# Reading a nanobody interface, swap by swap

The target is a CdiA-CT RNase A domain-containing protein from Gammaproteobacteria.

Target sequence: MRMRNKAAALAALLSATVLTAHAVEPCANLVTVQMSAIPEMNADSGGHLAAHVPGVRPPPGFSQYGRTLFWDAQAWREAFDRLSRQPNPLYCPEPAANGSEAARTLQWQYFARQCTAADGNGMCTAGHDIQVNAVQIVMRRINNRWVVYTAYPTPN

Starting nanobody, numbered sequentially along its chain: QLQLVESGGGLVQAGGSMRLSCAASGTITDYMMGWHRQAPGKQRELVARIRESLTIYDDSVKGRFTISRDNTKNTVYLQMNSLKVEDTAVYYCAARKRPSFSSYRTSSTYWGQGTQVTVSS

Structure prediction before any mutation:
């Protein structure tokens, strides 16, 4: 037990030394995350953020129907900016394998839009306002880059 | 262009009450209405929002402040009870129209000129 704990502590120290040689950035500071946070550009990065942003066509296989959407583009911007101002940032570590995820649930009080109808492109055409108290934000490593994979308002 | 005019601010003792009003120049039915405040040397911060019957409050005012609206008068209210010295600020009315589902673009936020609330100890 103690020998394994001391070996784990030494390995953690060596791993920490290697990690400090590589810059460990908050996810929100990464250019690939910032670019993929633009809803119209997100699908090109491999995410489906557009499935939760009204007025932006979701990628094939996704629909806004039945989903909770951000109230508008500013609501999404406010949620993303709130992530970057957390005292304990969400980190997107390097190196990481493709398919790795980093995620955060933020306390965030806003109105959201529950989608109740969509057109043939999966774009919402009807819904109603709801109150939400959190936002889920998920980063994923895709093609050797961290990107916004998805994000959505939630009642909690 | 929607114009907003706040009224009802002034000096009040701690523990007191005050009601702010925000008169809009047009129909507010399709707007998210809100109150924000800015204390000296601080950033403007949310106080409360209202959309139809749904309300949101900053934690610092929850249970003490009540936002309400009267669509027939195009007016939004902020009832402030149990006032504290830290509630001293310029209070701004805000309006933001809900966009259609076919547009994600941010609507402009309309702001009033503000009304001063001073809470003395």

All structures here are computer models, and the effects on binding are predicted from them, not measured.

## 1. R51F, I56V and S100P

What do R51F and I56V in the binder's CDR2 loop do alongside S100P in CDR3? They are predicted to boost binding, and this candidate becomes the current lead. Arg51 formed a salt bridge with target Asp129 and lay against Phe111. Phe51 gives up the charge pairing but touches both residues and adds target Trp71, suggesting that a ring suits this aromatic patch. Val56 keeps the partners of Ile56, and position 100 stays peripheral.

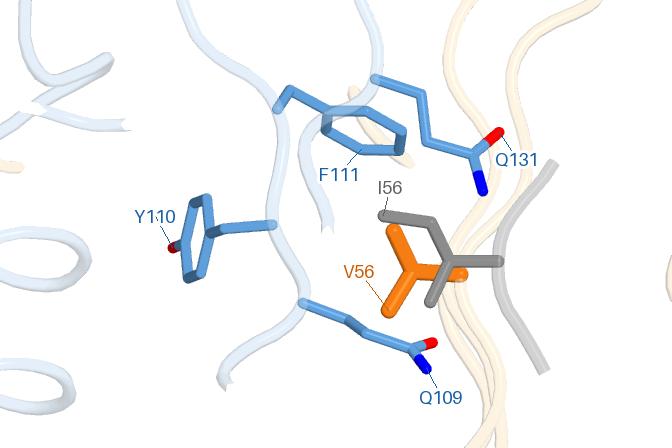
I56V beside target Gln109, Tyr110, Phe111 and Gln131, with the old side chain gray, the new one orange and target residues blue. Throughout, dashed lines are the polar contacts of just the one model drawn; some don't hold up in repeat predictions, and the text doesn't count them.

## 2. L54W and Y104R

How does the binder fare with L54W in CDR2 and Y104R in CDR3? Predicted affinity is about the same, so neither swap is kept. Trp54 retains leucine's contacts and adds target Gln131. Tyr104 made hydrogen bonds to target Glu40 and the backbone of Pro54 and Ala73, whereas Arg104 only grazes Gly55 and Met123. Either the swaps offset each other or tyrosine's broad footprint contributes less than it appears to.

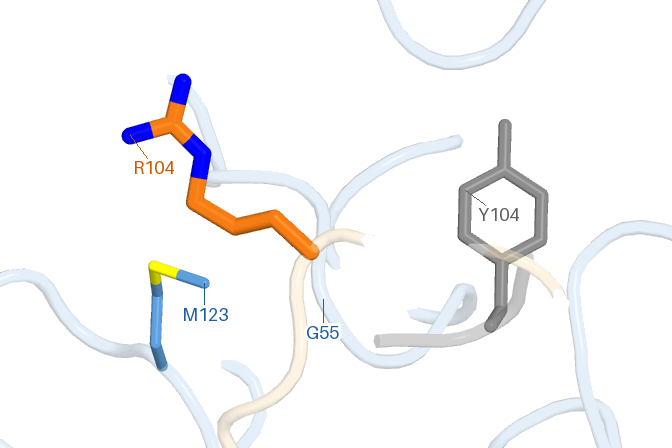
Y104R near target Gly55 and Met123, with the old binder overlaid on the new pose.

## 3. F101H and Y104R

What if Y104R comes with F101H instead? Predicted affinity is higher, and both swaps enter the current lead. Like phenylalanine, His101 rests along the target stretch from Cys124 to Gly127. It loses a backbone hydrogen bond to target Gly55, but its polar ring bonds to Arg113 and the Gly127 backbone, which may help. Arg104 leans on target Gly55, and elsewhere binder Leu46 meets target Gln109.

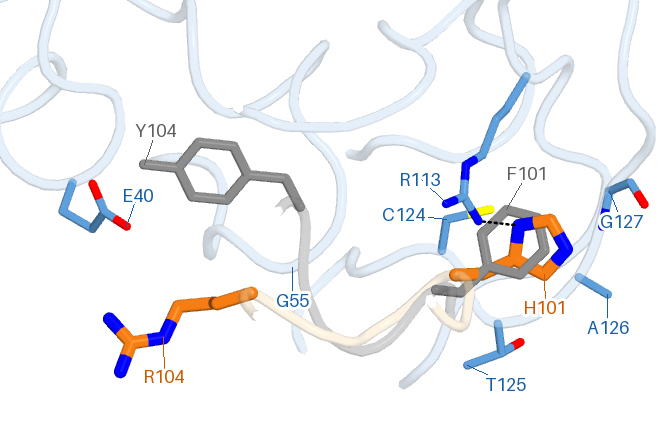
F101H and Y104R with target Glu40, Gly55, Arg113 and Cys124 through Gly127.

## 4. Y57R, R96G and H101R

Where do Y57R in CDR2 and R96G and H101R in CDR3 take the design? They are predicted to diminish binding sharply and are dropped. Arg96 made salt bridges to target Asp72 and Glu78 and a hydrogen bond to Tyr110, all lost with glycine. Arg101 holds none of histidine's contacts, perhaps because target Arg113 repels it. Position 57 only brushes target Gln109 either way, so the CDR3 losses are the likelier causes.

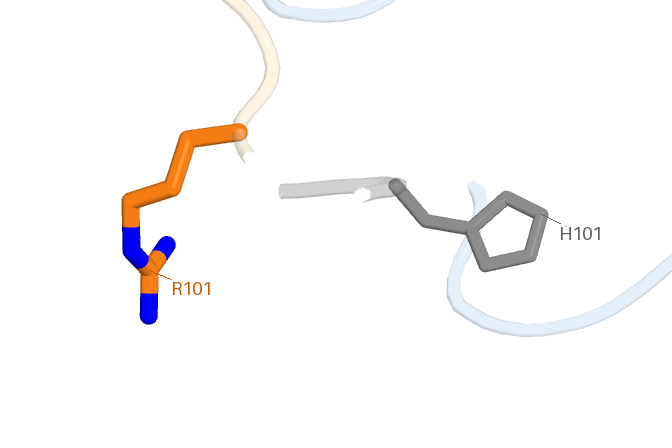
H101R, with the old binder overlaid on the new pose and no target residue near enough to draw.

## 5. S103N and R104N

Do two asparagines in CDR3, S103N and R104N, make a difference? Predicted binding is essentially unchanged, and the current lead stands. Asn104 keeps arginine's contact with target Gly55 and adds a hydrogen bond to the Pro54 backbone, while Asn103 loses serine's already faint contacts. This part of the loop seems not to need a positive charge.

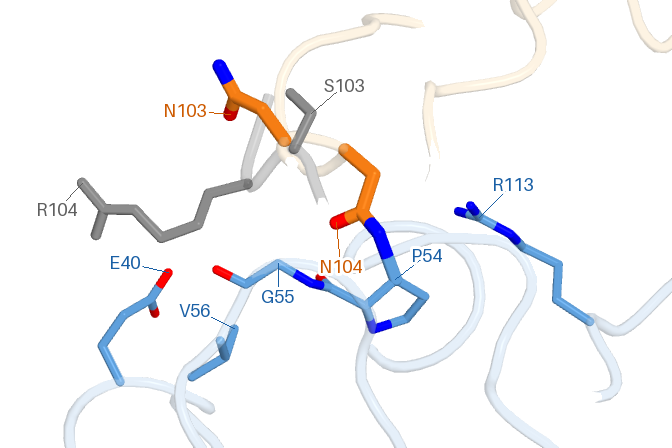
R104N and S103N among target Glu40, Pro54, Gly55, Val56 and Arg113.

## 6. R96F and T109S

What follows from R96F and T109S, both in CDR3? Predicted affinity is far lower, and the candidate is set aside. The binder cannot be placed reliably, so its new contacts are unknown. Thr109 had only skimmed target Gln74, whereas Arg96 paired with Asp72 and Glu78. A neutral ring cannot replace those salt bridges, a plausible reason for the fall.

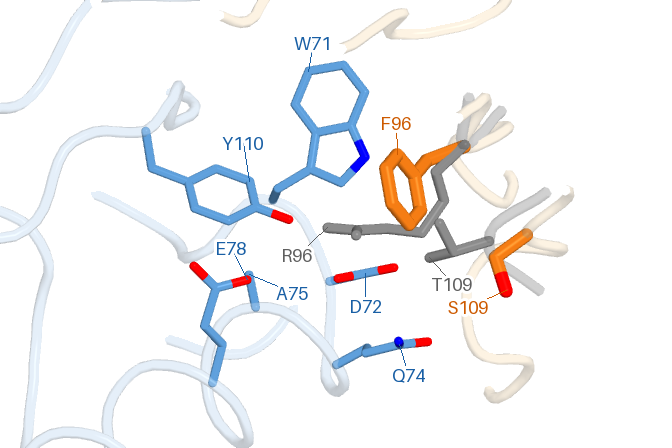
R96F and T109S with target Trp71, Asp72, Gln74, Glu78 and Tyr110.

## 7. K97R, H101W and S102G

How does CDR3 respond to K97R, H101W and S102G? Predicted affinity holds steady, and the swaps are not carried forward. Trp101 covers the same target stretch as histidine, Cys124 to Gly127, and lies against Arg113, but lacks histidine's hydrogen bonds. Its larger surface may compensate. Binder positions 97 and 102 hardly reach the target before or after.

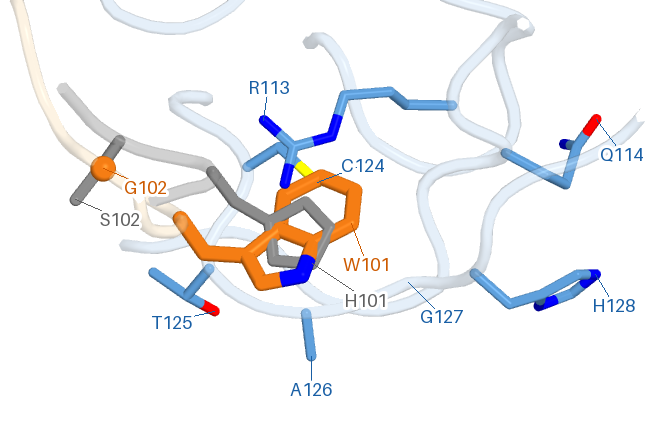
H101W and S102G beside target Arg113 and Cys124 through His128.

## 8. L54D, R98P and S103R

What happens when L54D in CDR2 joins R98P and S103R in CDR3? The trio is predicted to diminish binding greatly and is discarded. With no dependable pose, only the old contacts offer clues. Leu54 sat against target Phe111 and Asp129, where aspartate would face a nonpolar ring and a like charge. Proline cannot reproduce the salt bridge from Arg98 to target Asp129, and it restricts the backbone. Ser103 had little contact to lose.

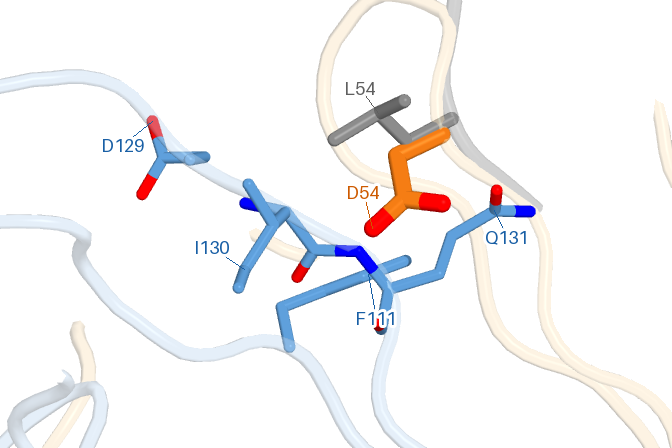
L54D near target Phe111, Asp129, Ile130 and Gln131, with the candidate overlaid on the earlier pose.

## 9. R49Y, T55S and T106Q

What is the effect of R49Y and T55S in CDR2 with T106Q in CDR3? Predicted affinity is much lower, so the current lead stays. Tyr49 still meets target Tyr110 and Phe111, but arginine's salt bridge to Glu78 becomes a hydrogen bond, and its bond to the Gln109 backbone disappears. Ser55 preserves a backbone bond to target Gln131, while position 106 shifts from target Gln74 to Pro54 and Ala73. The lost charge pair is a reasonable suspect, though binder Leu54 also loses contacts.

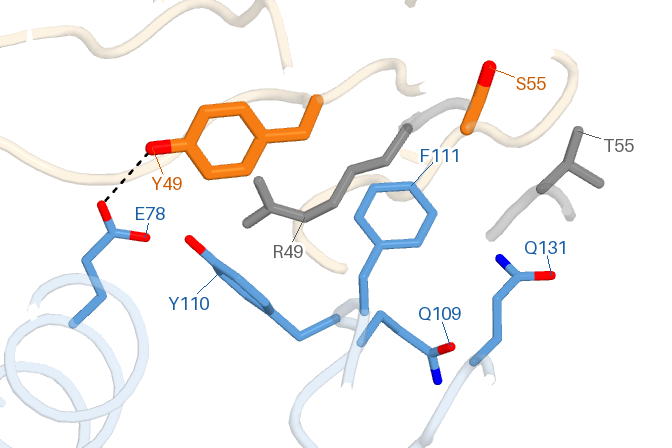
R49Y and T55S with target Glu78, Gln109, Tyr110, Phe111 and Gln131.

## 10. H101L and S108K

How do H101L and S108K in CDR3 play out? The pair is predicted to boost binding and joins the current lead. Leu101 gives up histidine's hydrogen bonds, nestles against target Arg113, Cys124 and Ala126, and restores the backbone bond to Gly55. A polar side chain therefore seems unnecessary here. Binder Arg104 also gains contact with target Glu40. Position 108 has no stable contact either way, though an indirect effect of lysine remains possible.

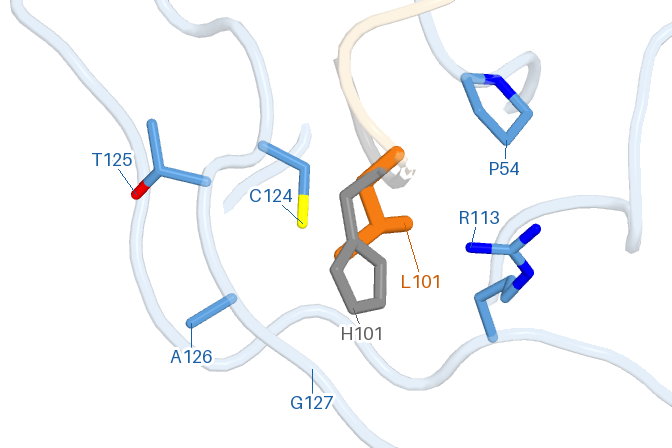
H101L beside target Pro54, Arg113 and Cys124 through Gly127.

## 11. Y57L and R96N

What comes of Y57L in CDR2 with R96N in CDR3? Predicted affinity is lower, and both swaps are left behind. Leu57, like tyrosine, scarcely reaches target Gln109. Asn96 keeps none of arginine's links to target Asp72, Gln74, Glu78 and Tyr110. Asparagine is polar but short and neutral, which suggests that this site calls for reach and charge.

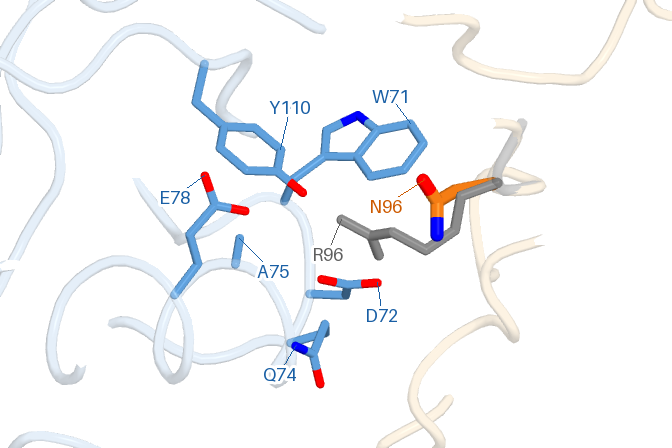
R96N with target Trp71, Asp72, Gln74, Glu78 and Tyr110.

## 12. M32F and L54H

What do two new rings, M32F in CDR1 and L54H in CDR2, bring? They are predicted to diminish binding severely, and neither is retained. The model gives no trustworthy placement. Met32 had fitted against target Trp71, Tyr110 and Phe111, and Leu54 against Phe111, Asp129 and Ile130. Rigid phenylalanine might crowd the first site, or histidine might be too polar for the second, but this candidate cannot separate those possibilities.

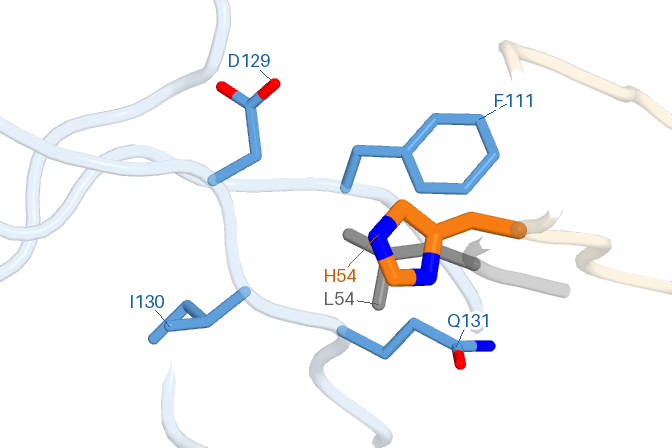
L54H near target Phe111, Asp129, Ile130 and Gln131.

## 13. F51R and V56I

What if F51R and V56I return two CDR2 positions to their starting residues? Predicted affinity is far lower, so Phe51 and Val56 remain. Arg51 recovers its salt bridge with target Asp129 but leaves Trp71, and Ile56 lacks valine's contact with target Gln131. Binder Leu46 also parts from target Gln109. This supports Phe51 and Val56 as a pair, and shows that an added salt bridge need not raise predicted affinity.

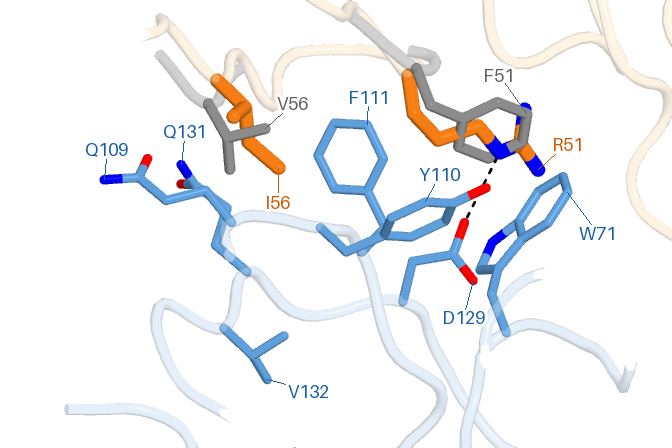
V56I and F51R with target Trp71, Gln109, Tyr110, Phe111, Asp129 and Gln131.

## 14. P99G and R104S

How do two smaller CDR3 residues, from P99G and R104S, compare? Predicted affinity is higher, making this candidate the current lead. Gly99 loses proline's contact with target Asp72 but keeps the backbone bond to Arg113. Ser104 forms a hydrogen bond with target Glu40, which arginine simply rested against, and binder Thr106 regains its bond to the target's Gln74 backbone. A more flexible, less bulky loop may settle more easily, though neither swap is tested alone.

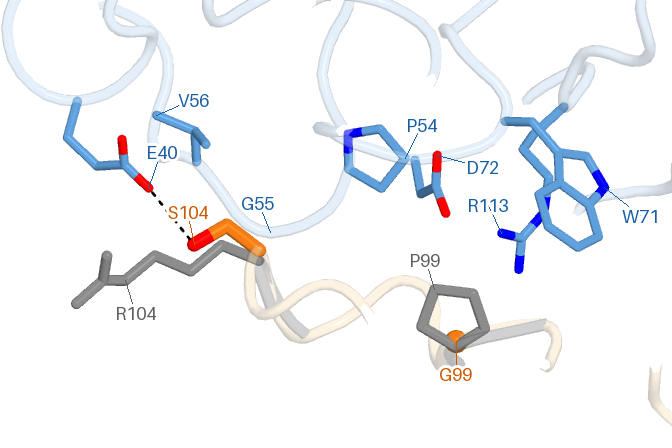
R104S and P99G among target Glu40, Gly55, Trp71, Asp72 and Arg113.

## 15. F51R and R96Q

Where does pairing F51R with R96Q leave the binder? The combination is predicted to diminish binding steeply and is not adopted. This time Arg51 keeps contact with target Trp71 and Phe111 while pairing with Asp129, so its contacts explain little. Gln96 merely brushes target Trp71, Asp72 and Tyr110, without arginine's salt bridges. Even this longer amide appears to be a poor stand-in, although both swaps may contribute.

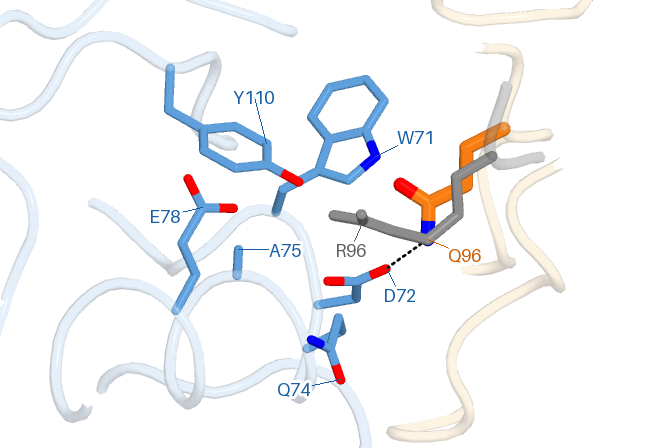
R96Q beside target Trp71, Asp72, Gln74, Glu78 and Tyr110.

## 16. R96F, R98E and S102D

What results when R96F, R98E and S102D shift CDR3 toward negative charge? Predicted affinity is much lower, and the current lead is unchanged. No reliable bound arrangement emerges. The two arginines had paired with target Asp72, Glu78 and Asp129, while Ser102 was marginal. Glu98 would remove the like-charge encounter with target Arg113 but could create another with Asp129, so the loop probably matches this acidic surface poorly.

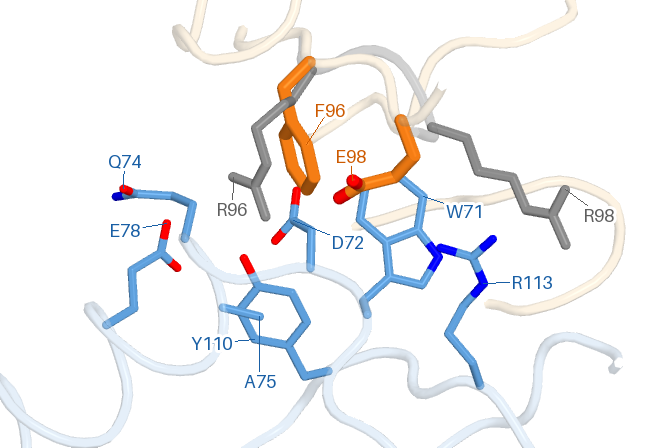
R98E and R96F near target Trp71, Asp72, Glu78 and Arg113, with the candidate overlaid on the earlier pose.

## 17. R96W, R98P and P100S

How does the same loop take R96W, R98P and P100S? These swaps are predicted to diminish binding heavily, and none is kept. Trp96 lies against target Trp71, Asp72 and Gln74, and Pro98 also touches Trp71, but the salt bridges of both arginines are gone. Ser100 stays at the fringe, as proline did. Surface contact apparently cannot substitute for charge pairing here.

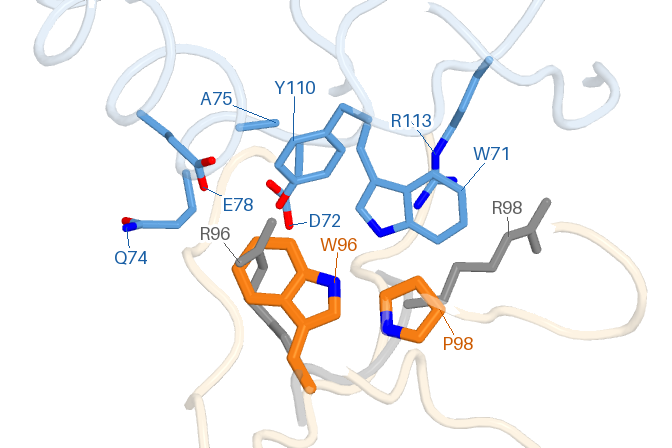
R96W and R98P with target Trp71, Asp72, Gln74, Glu78 and Arg113.

## 18. S102M and T106R

What do the longer CDR3 side chains of S102M and T106R change? Predicted affinity stays about level, so the current lead is retained. Met102 settles against target Met123 and Thr125, where serine made little contact. Arg106 loses threonine's hold on target Gln74 and sits near the similarly charged Arg77. A gain at one site may cancel a cost at the other.

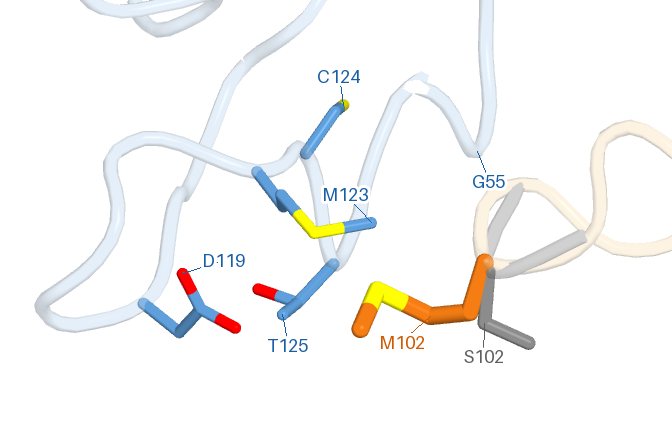
S102M near target Gly55, Asp119, Met123, Cys124 and Thr125.

## What the predictions favor

The best design is candidate 14, whose predicted affinity is far higher than that of the starting nanobody. It carries R51F, I56V, P99G, S100P, F101L, Y104S and S108K, and its interface is modelled with confidence.

Final sequence: QLQLVESGGGLVQAGGSMRLSCAASGTITDYMMGWHRQAPGKQRELVARIFESLTVYDDSVKGRFTISRDNTKNTVYLQMNSLKVEDTAVYYCAARKRGPLSSSRTSKTYWGQGTQVTVSS

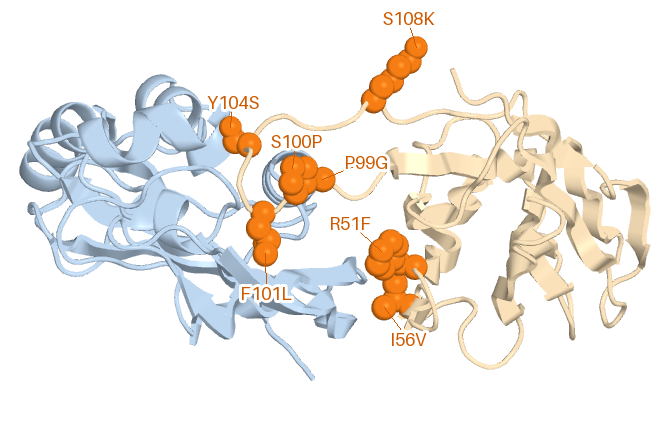
The final complex, with the target pale blue, the binder pale orange and side chains that differ from the start as orange spheres.

The predictions favor long, positive side chains facing the target's acids: binder Arg96 at Asp72 and Glu78, Arg49 at Glu78, and Arg98 at Asp129. The evidence is strongest for Arg96, since every candidate that replaces it has lower predicted affinity, though always with other swaps present.

Around target Trp71, Tyr110 and Phe111, they favor nonpolar side chains: binder Met32, Phe51, Leu54 and Val56. Along CDR3, they favor flexible Gly99, an uncharged residue such as Leu101 against target Cys124 and Ala126, and small hydrogen-bonding residues such as Ser104 and Thr106. Binder positions 102 to 104 appear fairly tolerant.

The swaps to avoid, judging from the combinations tried, are those that remove the three arginines, put arginine at binder position 51 or 101, make position 54 polar, or add bulk at position 32.